The target is a thiol-disulfide isomerase of the thioredoxin family, from Bacillaceae. Its site runs from a short strand through a loop carrying an arginine and a phenylalanine, with helices on either side.

Target sequence: MELKKVTLEEAKEGIEQKRLYFLYLYGTNCSVCHALLPQVEDVLKDFPQITREKLNVHEIPEAAGAFSVFTIPVLLLYVNGKESIREARFVNIESFRSSLNRIVTLLD

Starting binder sequence: NPDNYSDEEYLEIYIFYLKARKAVKESGSKAIDELEESGASSKKILKVENYFQKKLDKVYKWYSKYEDKVEAVLAKLQ

Predicted complex (target, then binder):
Amino acid sequence: MELKKVTLEEAKEGIEQKRLYFLYLYGTNCSVCHALLPQVEDVLKDFPQITREKLNVHEIPEAAGAFSVFTIPVLLLYVNGKESIREARFVNIESFRSSLNRIVTLLD
Amino acid sequence: NPDNYSDEEYLEIYIFYLKARKAVKESGSKAIDELEESGASSKKILKVENYFQKKLDKVYKWYSKYEDKVEAVLAKLQ
């Protein structure tokens, strides 16, 4: 279950329109981003209700400003348009899973 | 044993966790920025990234023992 690559406008639409929206912010030559992405994809398989997309900030530099990206990767979860998870660069995948579980449980 | 702490002690654990996590991430980001500025190889940068990733993993492994109790205390404070 691979994340769909999107433009900045598509990401803004997803944030506005989806109840649960996940965005993975990465770059072309980011070895850590490449290594982490499969782990993020595996976690998200347990949360099919979360729309999941990715955006390359090296290809779309203005996205770094739009999402306050100072380093990559960045993992963002929006709930009803509000940023609810932000993990950057050094990400513990089990902590990320725990955060998703708590948010999904609270919305149920 | 995690079940033996007061609400205040769980809040202290939470604050310590947030500070420890922030310190690891800030130290790691600074180290990587310095390596990139010096023109270090991608392999050297990856090794340092993995070092700080392991430090972060240890911090969370410690915190995870308390996480459910801490979250219950935080929910009281809304």

At the start, the binder's first helix met target Glu87, Arg89 and Phe90, while its second stretched from target Val32, across the loop, to target Arg102. All structures and outcomes here were computed rather than measured, with the effect of each swap inferred from a predicted interface.

## Candidate 1: Lys25 and Gln53

The binder received arginine in place of Lys25 and glycine in place of Gln53. Lys25, in the first helix, had formed a salt bridge with target Glu87 and rested against Phe90. Gln53, in the second, had hydrogen-bonded to the target's Val91 backbone.

The pair was predicted to be harmful. The binder shifted toward target Ser31, Ala35 and Leu36 and lost its salt bridges to Glu87. The new arginine bonded to the target's Arg89 backbone, while glycine only grazed the loop. Losing these polar anchors may have let the helices slide.

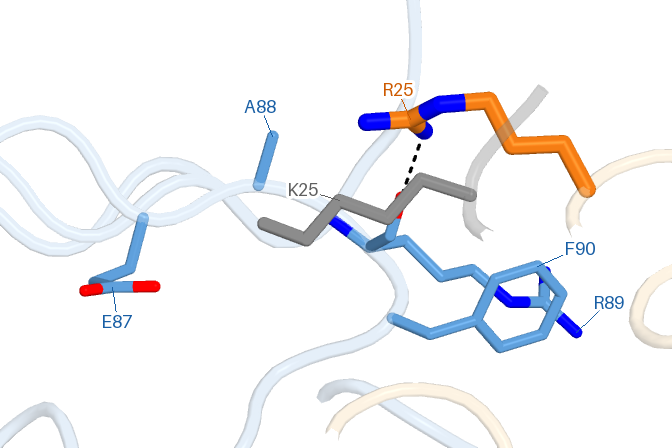
Arginine in place of Lys25 near target Glu87, Arg89 and Phe90, with the old side chain gray, the new one orange and target residues blue. The close-ups each come from a single predicted structure, whose polar contacts are dashed; the text goes by what most predictions agree on, which may be fewer bonds.

## Candidate 2: Tyr60 and Glu67

Serine went in place of Tyr60 and aspartate in place of Glu67, both in the second helix. The tyrosine had lain across target Asn92, Glu94 and Ser95, and the glutamate had hydrogen-bonded to target Ser98 and paired with Arg102.

This was predicted to be severely damaging, and no reliable binding arrangement emerged. Both replacements are shorter and may have failed to reach the target.

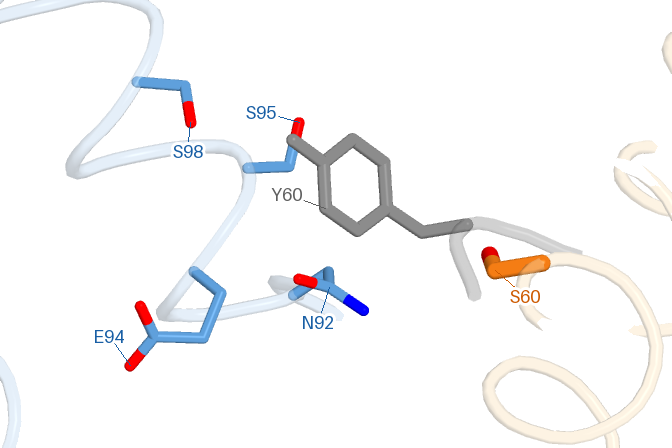
Serine in place of Tyr60, with target Asn92, Glu94, Ser95 and Ser98.

## Candidate 3: Phe52 and Asp57

Midway along the second helix came isoleucine in place of Phe52, which had leaned on target Phe90, and leucine in place of Asp57, which had hydrogen-bonded to target Asn92.

Together they were predicted to be very harmful, leaving the binder's placement uncertain. Isoleucine has no aromatic ring and leucine's side chain cannot hydrogen-bond, so either loss could have been responsible.

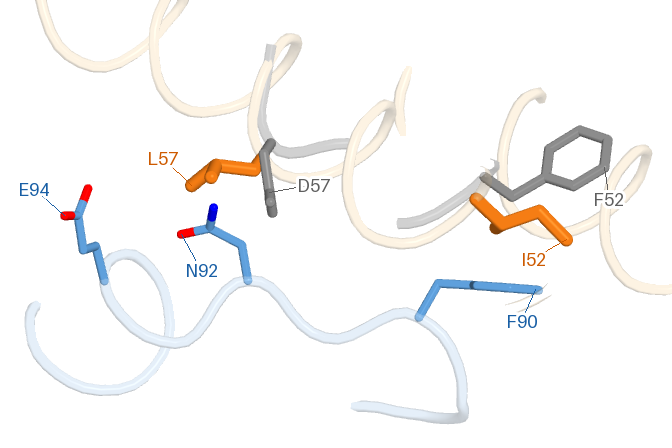
Isoleucine in place of Phe52 and leucine in place of Asp57, overlaid on the earlier pose beside target Phe90, Asn92 and Glu94.

## Candidate 4: Ile32 and Tyr60

This binder had tyrosine in place of Ile32, a first-helix contact for target Arg89, and leucine in place of Tyr60, which had covered target Asn92, Glu94 and Ser95.

The swaps were predicted to be highly damaging, with no dependable complex to inspect. A ring at binder position 32 may have crowded the loop, or leucine may have suited the polar patch poorly.

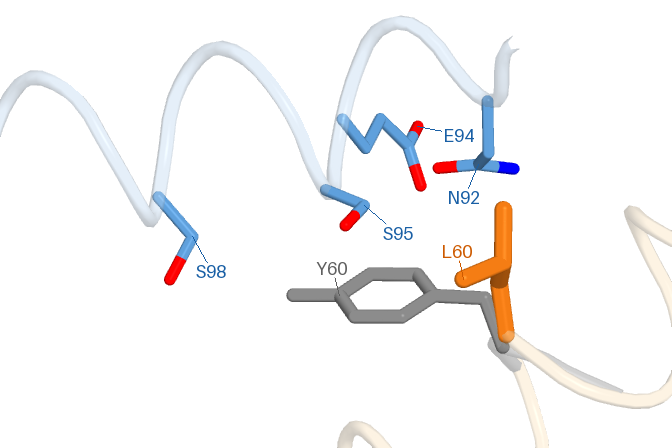
Leucine in place of Tyr60, overlaid on the earlier pose near target Asn92, Glu94 and Ser95.

## Candidate 5: Arg21 and Glu49

Lysine was tried in place of Arg21, a first-helix partner of target Glu87, with valine in place of Glu49, which had reached from the second helix to touch target Val32 and pair with Arg89.

The combination was predicted to be harmful. Lysine kept the salt bridge, and valine settled against target Ala35 and Phe90. Target Arg89 turned to binder Ser29 and Asp33, while binder Asp68 lost its link to target Arg102. The small valine perhaps replaced too little of what glutamate had supplied, though lysine may have contributed.

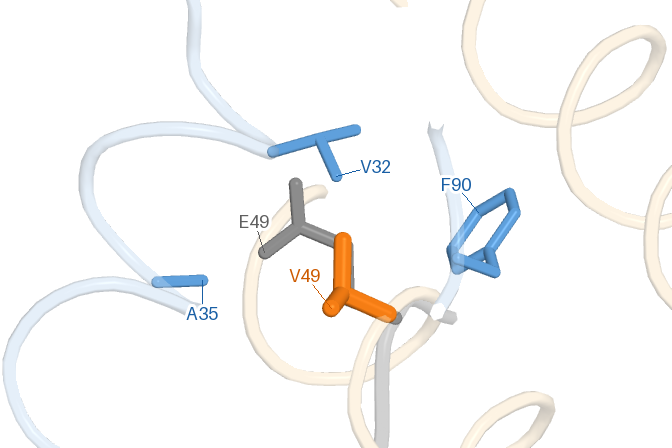
Valine in place of Glu49 near target Val32, Ala35 and Phe90, with the old binder overlaid on the new pose.

## Candidate 6: Leu56 and Tyr60

The second helix took tyrosine in place of Leu56 and glutamate in place of Tyr60. The leucine had nestled against target Phe90, Val91 and Asn92, and the original tyrosine against target Asn92, Glu94 and Ser95.

These swaps were predicted to be very damaging, and the binder found no convincing position. Plausible causes were excess bulk against the loop and repulsion between the new glutamate and target Glu94.

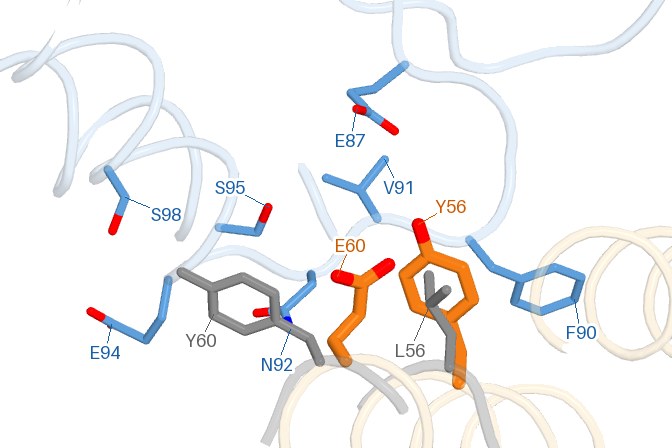
Tyrosine in place of Leu56 and glutamate in place of Tyr60, with target Phe90, Val91, Asn92, Glu94 and Ser95.

## Candidate 7: Arg21 and Gly28

The first helix carried glutamine in place of Arg21, which had paired with target Glu87, and serine in place of Gly28, which had just brushed target Phe90.

The change was predicted to be severely harmful, and its contacts could not be trusted. Glutamine lacks the charge for a salt bridge, and even serine's small side chain may have intruded on the target's ring.

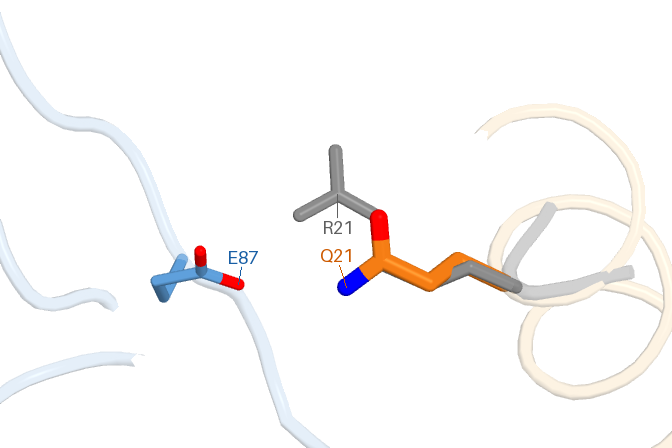
Glutamine in place of Arg21, overlaid on the earlier pose beside target Glu87.

## Candidate 8: Tyr17 and Glu67

Next came glutamine in place of Tyr17, a first-helix residue skimming target Ser95, and tryptophan in place of Glu67, the partner of target Ser98 and Arg102.

This pairing was predicted to be highly damaging and gave no well-defined complex. Tryptophan cannot form glutamate's salt bridge. Together with the earlier aspartate, that suggested binder position 67 needed both charge and reach, although neither swap was tested alone.

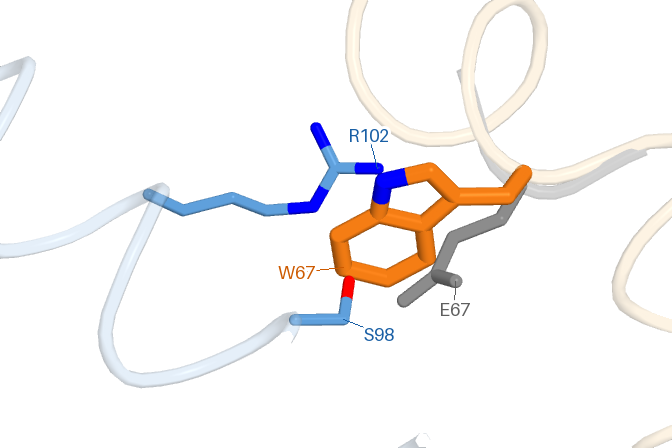
Tryptophan in place of Glu67, overlaid on the earlier pose near target Ser98 and Arg102.

## Candidate 9: Glu49 and Glu71

Tyrosine stood in place of Glu49, which had touched target Val32 and paired with Arg89. Farther along the second helix, glutamine stood in place of Glu71, which had rested on target Arg102.

The two were predicted to be strongly advantageous, and this candidate replaced the starting binder as the best design so far. Tyrosine lay against target Val32, Arg89 and Phe90 and hydrogen-bonded to the Arg89 backbone. That arginine also gained salt bridges with binder Asp33 and Glu36 and a hydrogen bond to the binder's Ser29 backbone. Glutamine stayed on target Arg102, though binder Asp68 lost its salt bridge there. Tyrosine's ability to fill a hydrophobic patch while hydrogen-bonding offered a likely explanation, but glutamine's share could not be separated.

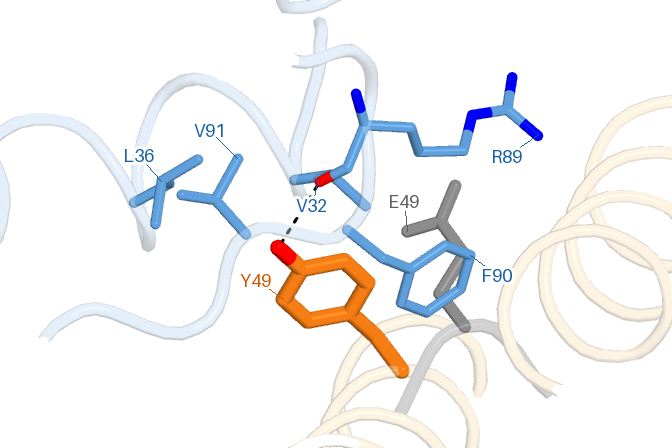
Tyrosine in place of Glu49, with target Val32, Leu36, Arg89 and Phe90.

## Candidate 10: Asp33 and Tyr49

On this new background, glycine went in place of Asp33, a first-helix partner of target Arg89, and alanine in place of Tyr49, which had engaged target Val32, Arg89 and Phe90.

The result was predicted to be very harmful, with no credible docking. Both swaps removed side chains holding the same target loop, which probably left it poorly gripped.

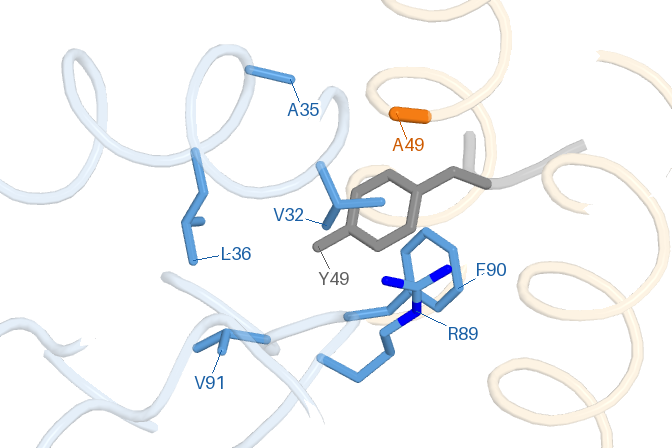
Alanine in place of Tyr49, with target Val32, Arg89 and Phe90.

## Candidate 11: Ile32 and Leu56

The binder took valine in place of Ile32, by now touching target Arg89 and Phe90, and valine in place of Leu56, which had pressed against target Phe90, Val91 and Asn92.

This was predicted to be helpful, and both swaps were carried forward into the best design so far. Each valine made only glancing contact. Binder Lys25 gained a hydrogen bond to the target's Ala88 backbone, while target Arg89 lost its bond to binder Ser29 and its packing against binder Tyr49. The contacts did not clearly explain the gain, though smaller side chains may have let the loop settle more comfortably.

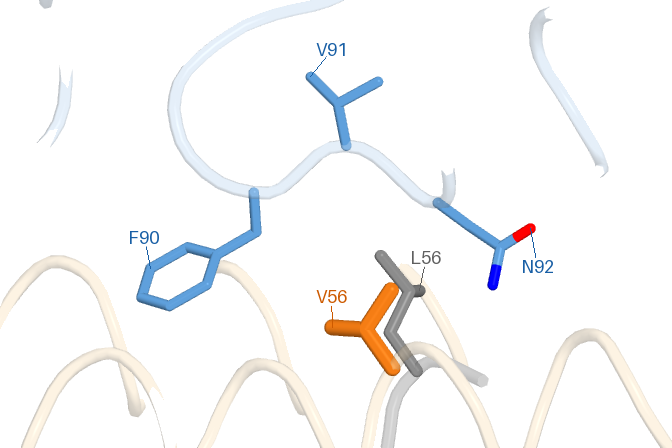
Valine in place of Leu56, with target Phe90, Val91 and Asn92.

## Candidate 12: Ser29 and Lys69

Aspartate appeared in place of Ser29, a first-helix residue lightly touching target Arg89 and Phe90, and arginine in place of Lys69, a second-helix residue without a steady target partner.

The swaps were predicted to be harmless but no improvement, and were not kept. Aspartate formed a salt bridge with target Arg89, bonded to it through its own backbone and met target Phe90. Binder Val32 and Tyr49 also closed on that arginine, but binder Lys25 lost its bond to target Ala88. With two acidic partners already, the arginine perhaps had little use for another.

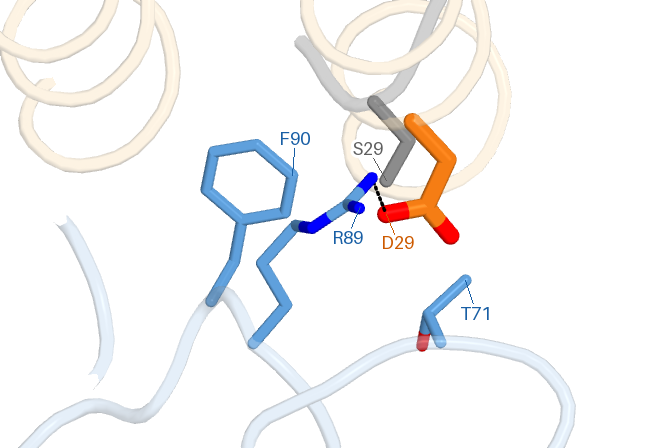
Aspartate in place of Ser29, with target Thr71, Arg89 and Phe90.

## Candidate 13: Asn1 and Arg21

Serine was put in place of Asn1, at the binder's tip with no lasting target contact, and lysine in place of Arg21, the partner of target Glu87.

Both were predicted to be tolerated, leaving the best design so far unchanged. Lysine scarcely reached Glu87, suggesting that this salt bridge was dispensable while binder Lys25 supplied another.

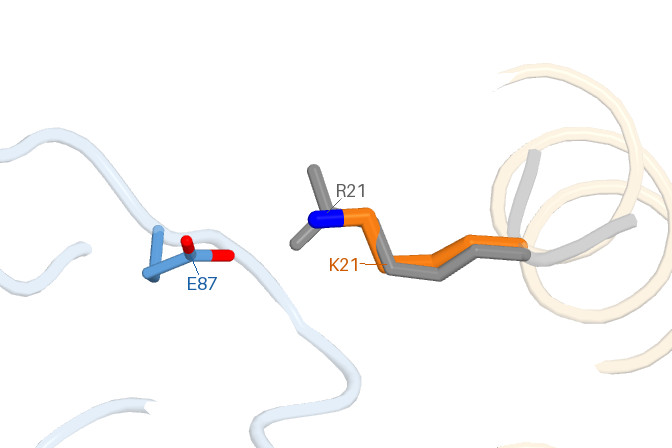
Lysine in place of Arg21, beside target Glu87.

## Candidate 14: Leu46 and Tyr49

The second helix received valine in place of Leu46, which had sat against target Ser31, Val32 and Ala35, and arginine in place of Tyr49, which had contacted target Val32, Phe90 and the Arg89 backbone.

This candidate's swaps were predicted to be severely damaging, and its orientation was unresolved. The new arginine may have been repelled by target Arg89, while valine may have been too short to reach the target helix.

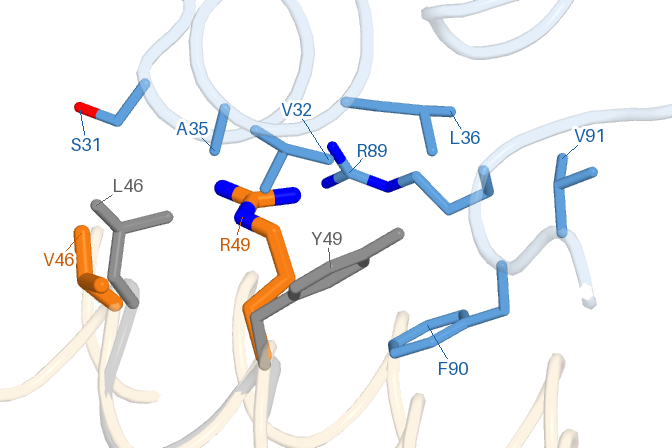
Arginine in place of Tyr49 and valine in place of Leu46, overlaid on the earlier pose near target Ser31, Val32, Ala35, Arg89 and Phe90.

## Candidate 15: Ser29 and Glu34

Aspartate in place of Ser29, which had grazed target Arg89 and Phe90, was paired with alanine in place of Glu34, a first-helix residue making no consistent target contact.

The effect was predicted to be neutral, and neither swap was retained. Aspartate paired with target Arg89 and touched Thr71. Binder Val32 and Tyr49 again met the arginine as binder Lys25 released target Ala88, so gains and losses may have cancelled.

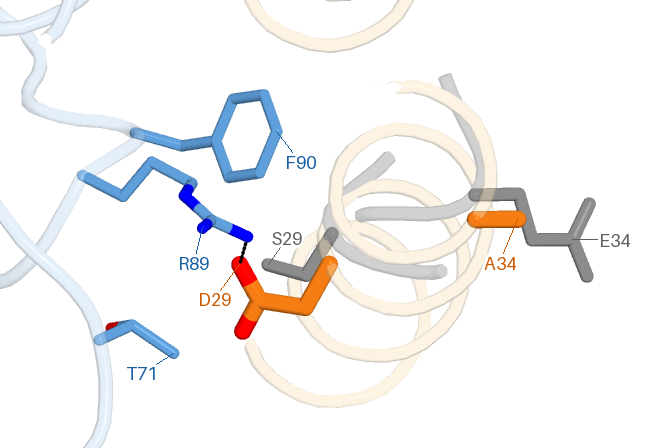
Aspartate in place of Ser29 and alanine in place of Glu34, with target Thr71, Arg89 and Phe90.

## Candidate 16: Ser29 and Ser42

Here aspartate went in place of Ser29, on the fringe of target Arg89 and Phe90, and in place of Ser42, which had hydrogen-bonded from the second helix to target Ser31.

The pair was predicted to be tolerated without benefit and was not carried forward. Binder Asp29 engaged target Arg89 and Phe90 as in candidate 12, binder Val32 and Tyr49 touched the arginine, and binder Asp42 met target Ser31 without the hydrogen bond. That bond therefore seemed inessential.

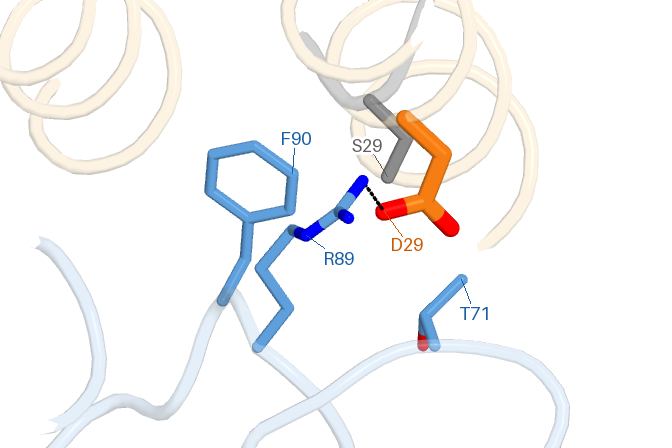
Aspartate in place of Ser29, near target Thr71, Arg89 and Phe90.

## Candidate 17: Lys25 and Leu46

Methionine came in place of Lys25, and threonine in place of Leu46. The lysine had paired with target Glu87, bonded to the Ala88 and Phe90 backbones and lain along Phe90. The leucine had covered target Ser31, Val32 and Ala35.

The swaps were predicted to be very harmful. Methionine kept only the packing against target Phe90, and threonine only that against target Ala35. Binder Ile45 and Val56 gained some contact, while binder Gln53 and Tyr60 lost some. The missing charged amine and the reduced hydrophobic cover were both plausible causes.

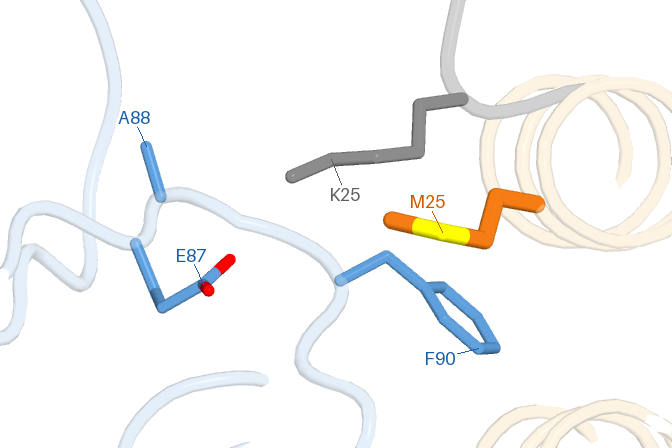
Methionine in place of Lys25, with target Glu87, Ala88 and Phe90.

## Candidate 18: Arg21 and Ser42

This binder combined lysine in place of Arg21, which had paired with target Glu87, and tyrosine in place of Ser42, which had hydrogen-bonded to target Ser31.

The combination was predicted to be damaging. Lysine held the salt bridge, and tyrosine touched target Ser31 without bonding. Because the same lysine had been tolerated in candidate 13, tyrosine was the likelier cause, perhaps through its bulk, since aspartate had lost the same bond without evident cost.

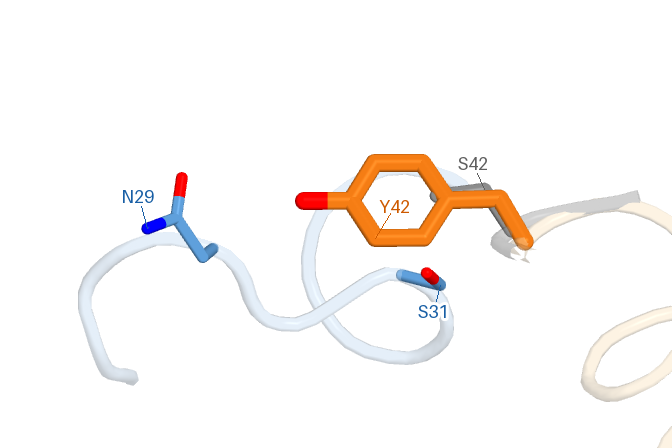
Tyrosine in place of Ser42, with target Asn29 and Ser31.

## Candidate 19: Ala20 and Ala72

Serine went in place of Ala20 in the first helix, and glutamate in place of Ala72 in the second. Neither alanine had kept up any contact with the target.

The swaps were predicted to be harmless, brought no gain and were not kept. The new side chains also stayed off the interface, which probably explained the lack of effect.

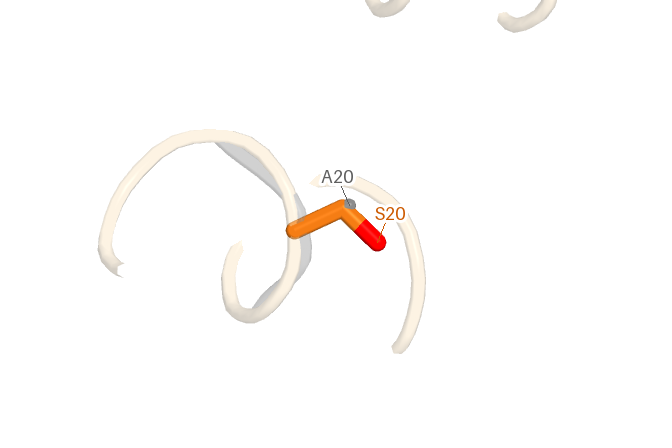
Serine in place of Ala20, with no target residue close enough to draw.

## What the predictions favored

The best design overall was candidate 11, predicted to be a large improvement on the start. It carried valine in place of Ile32, tyrosine in place of Glu49, valine in place of Leu56 and glutamine in place of Glu71.

Final binder sequence: NPDNYSDEEYLEIYIFYLKARKAVKESGSKAVDELEESGASSKKILKVYNYFQKKVDKVYKWYSKYEDKVQAVLAKLQ

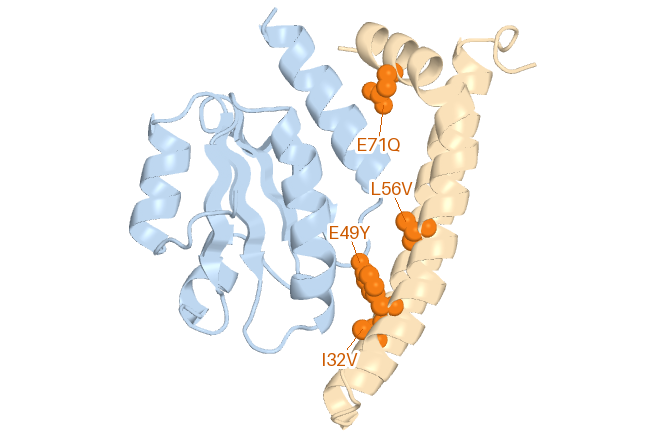
The whole final complex, with the target pale blue, the binder pale orange and the side chains that differ from the start as orange spheres.

Because swaps came in pairs, the preferences of single positions remained inferences. The predictions chiefly favored a binder that enclosed the target's Arg89 and Phe90 loop. Aromatic binder residues Tyr49 and Phe52 met the ring, acidic Asp33 and Glu36 met the arginine, and Lys25, Tyr49 and Gln53 hydrogen-bonded to the target backbone. Compact valines suited binder positions 32 and 56.

Around that core, the predictions favored positive charge facing target Glu87, from binder Lys25 and, less strictly, Arg21. On one flank, binder Leu46 gave hydrophobic cover to target Val32 and Ala35, beside a small polar residue at binder position 42. On the other, binder Asp57 bonded to target Asn92, the ring of binder Tyr60 covered target Glu94 and Ser95, and the long, acidic binder Glu67 reached target Ser98 and Arg102, with binder Gln71 alongside.

Extra acid at binder position 29 and changes away from the interface offered no predicted gain. The predictions disfavored candidates that put bulky rings at binder positions 32, 42, 56 or 67, removed the positive charge at 21 or 25, shortened Leu46 or Glu67, or gave up the aromatic side chains at 49, 52 or 60.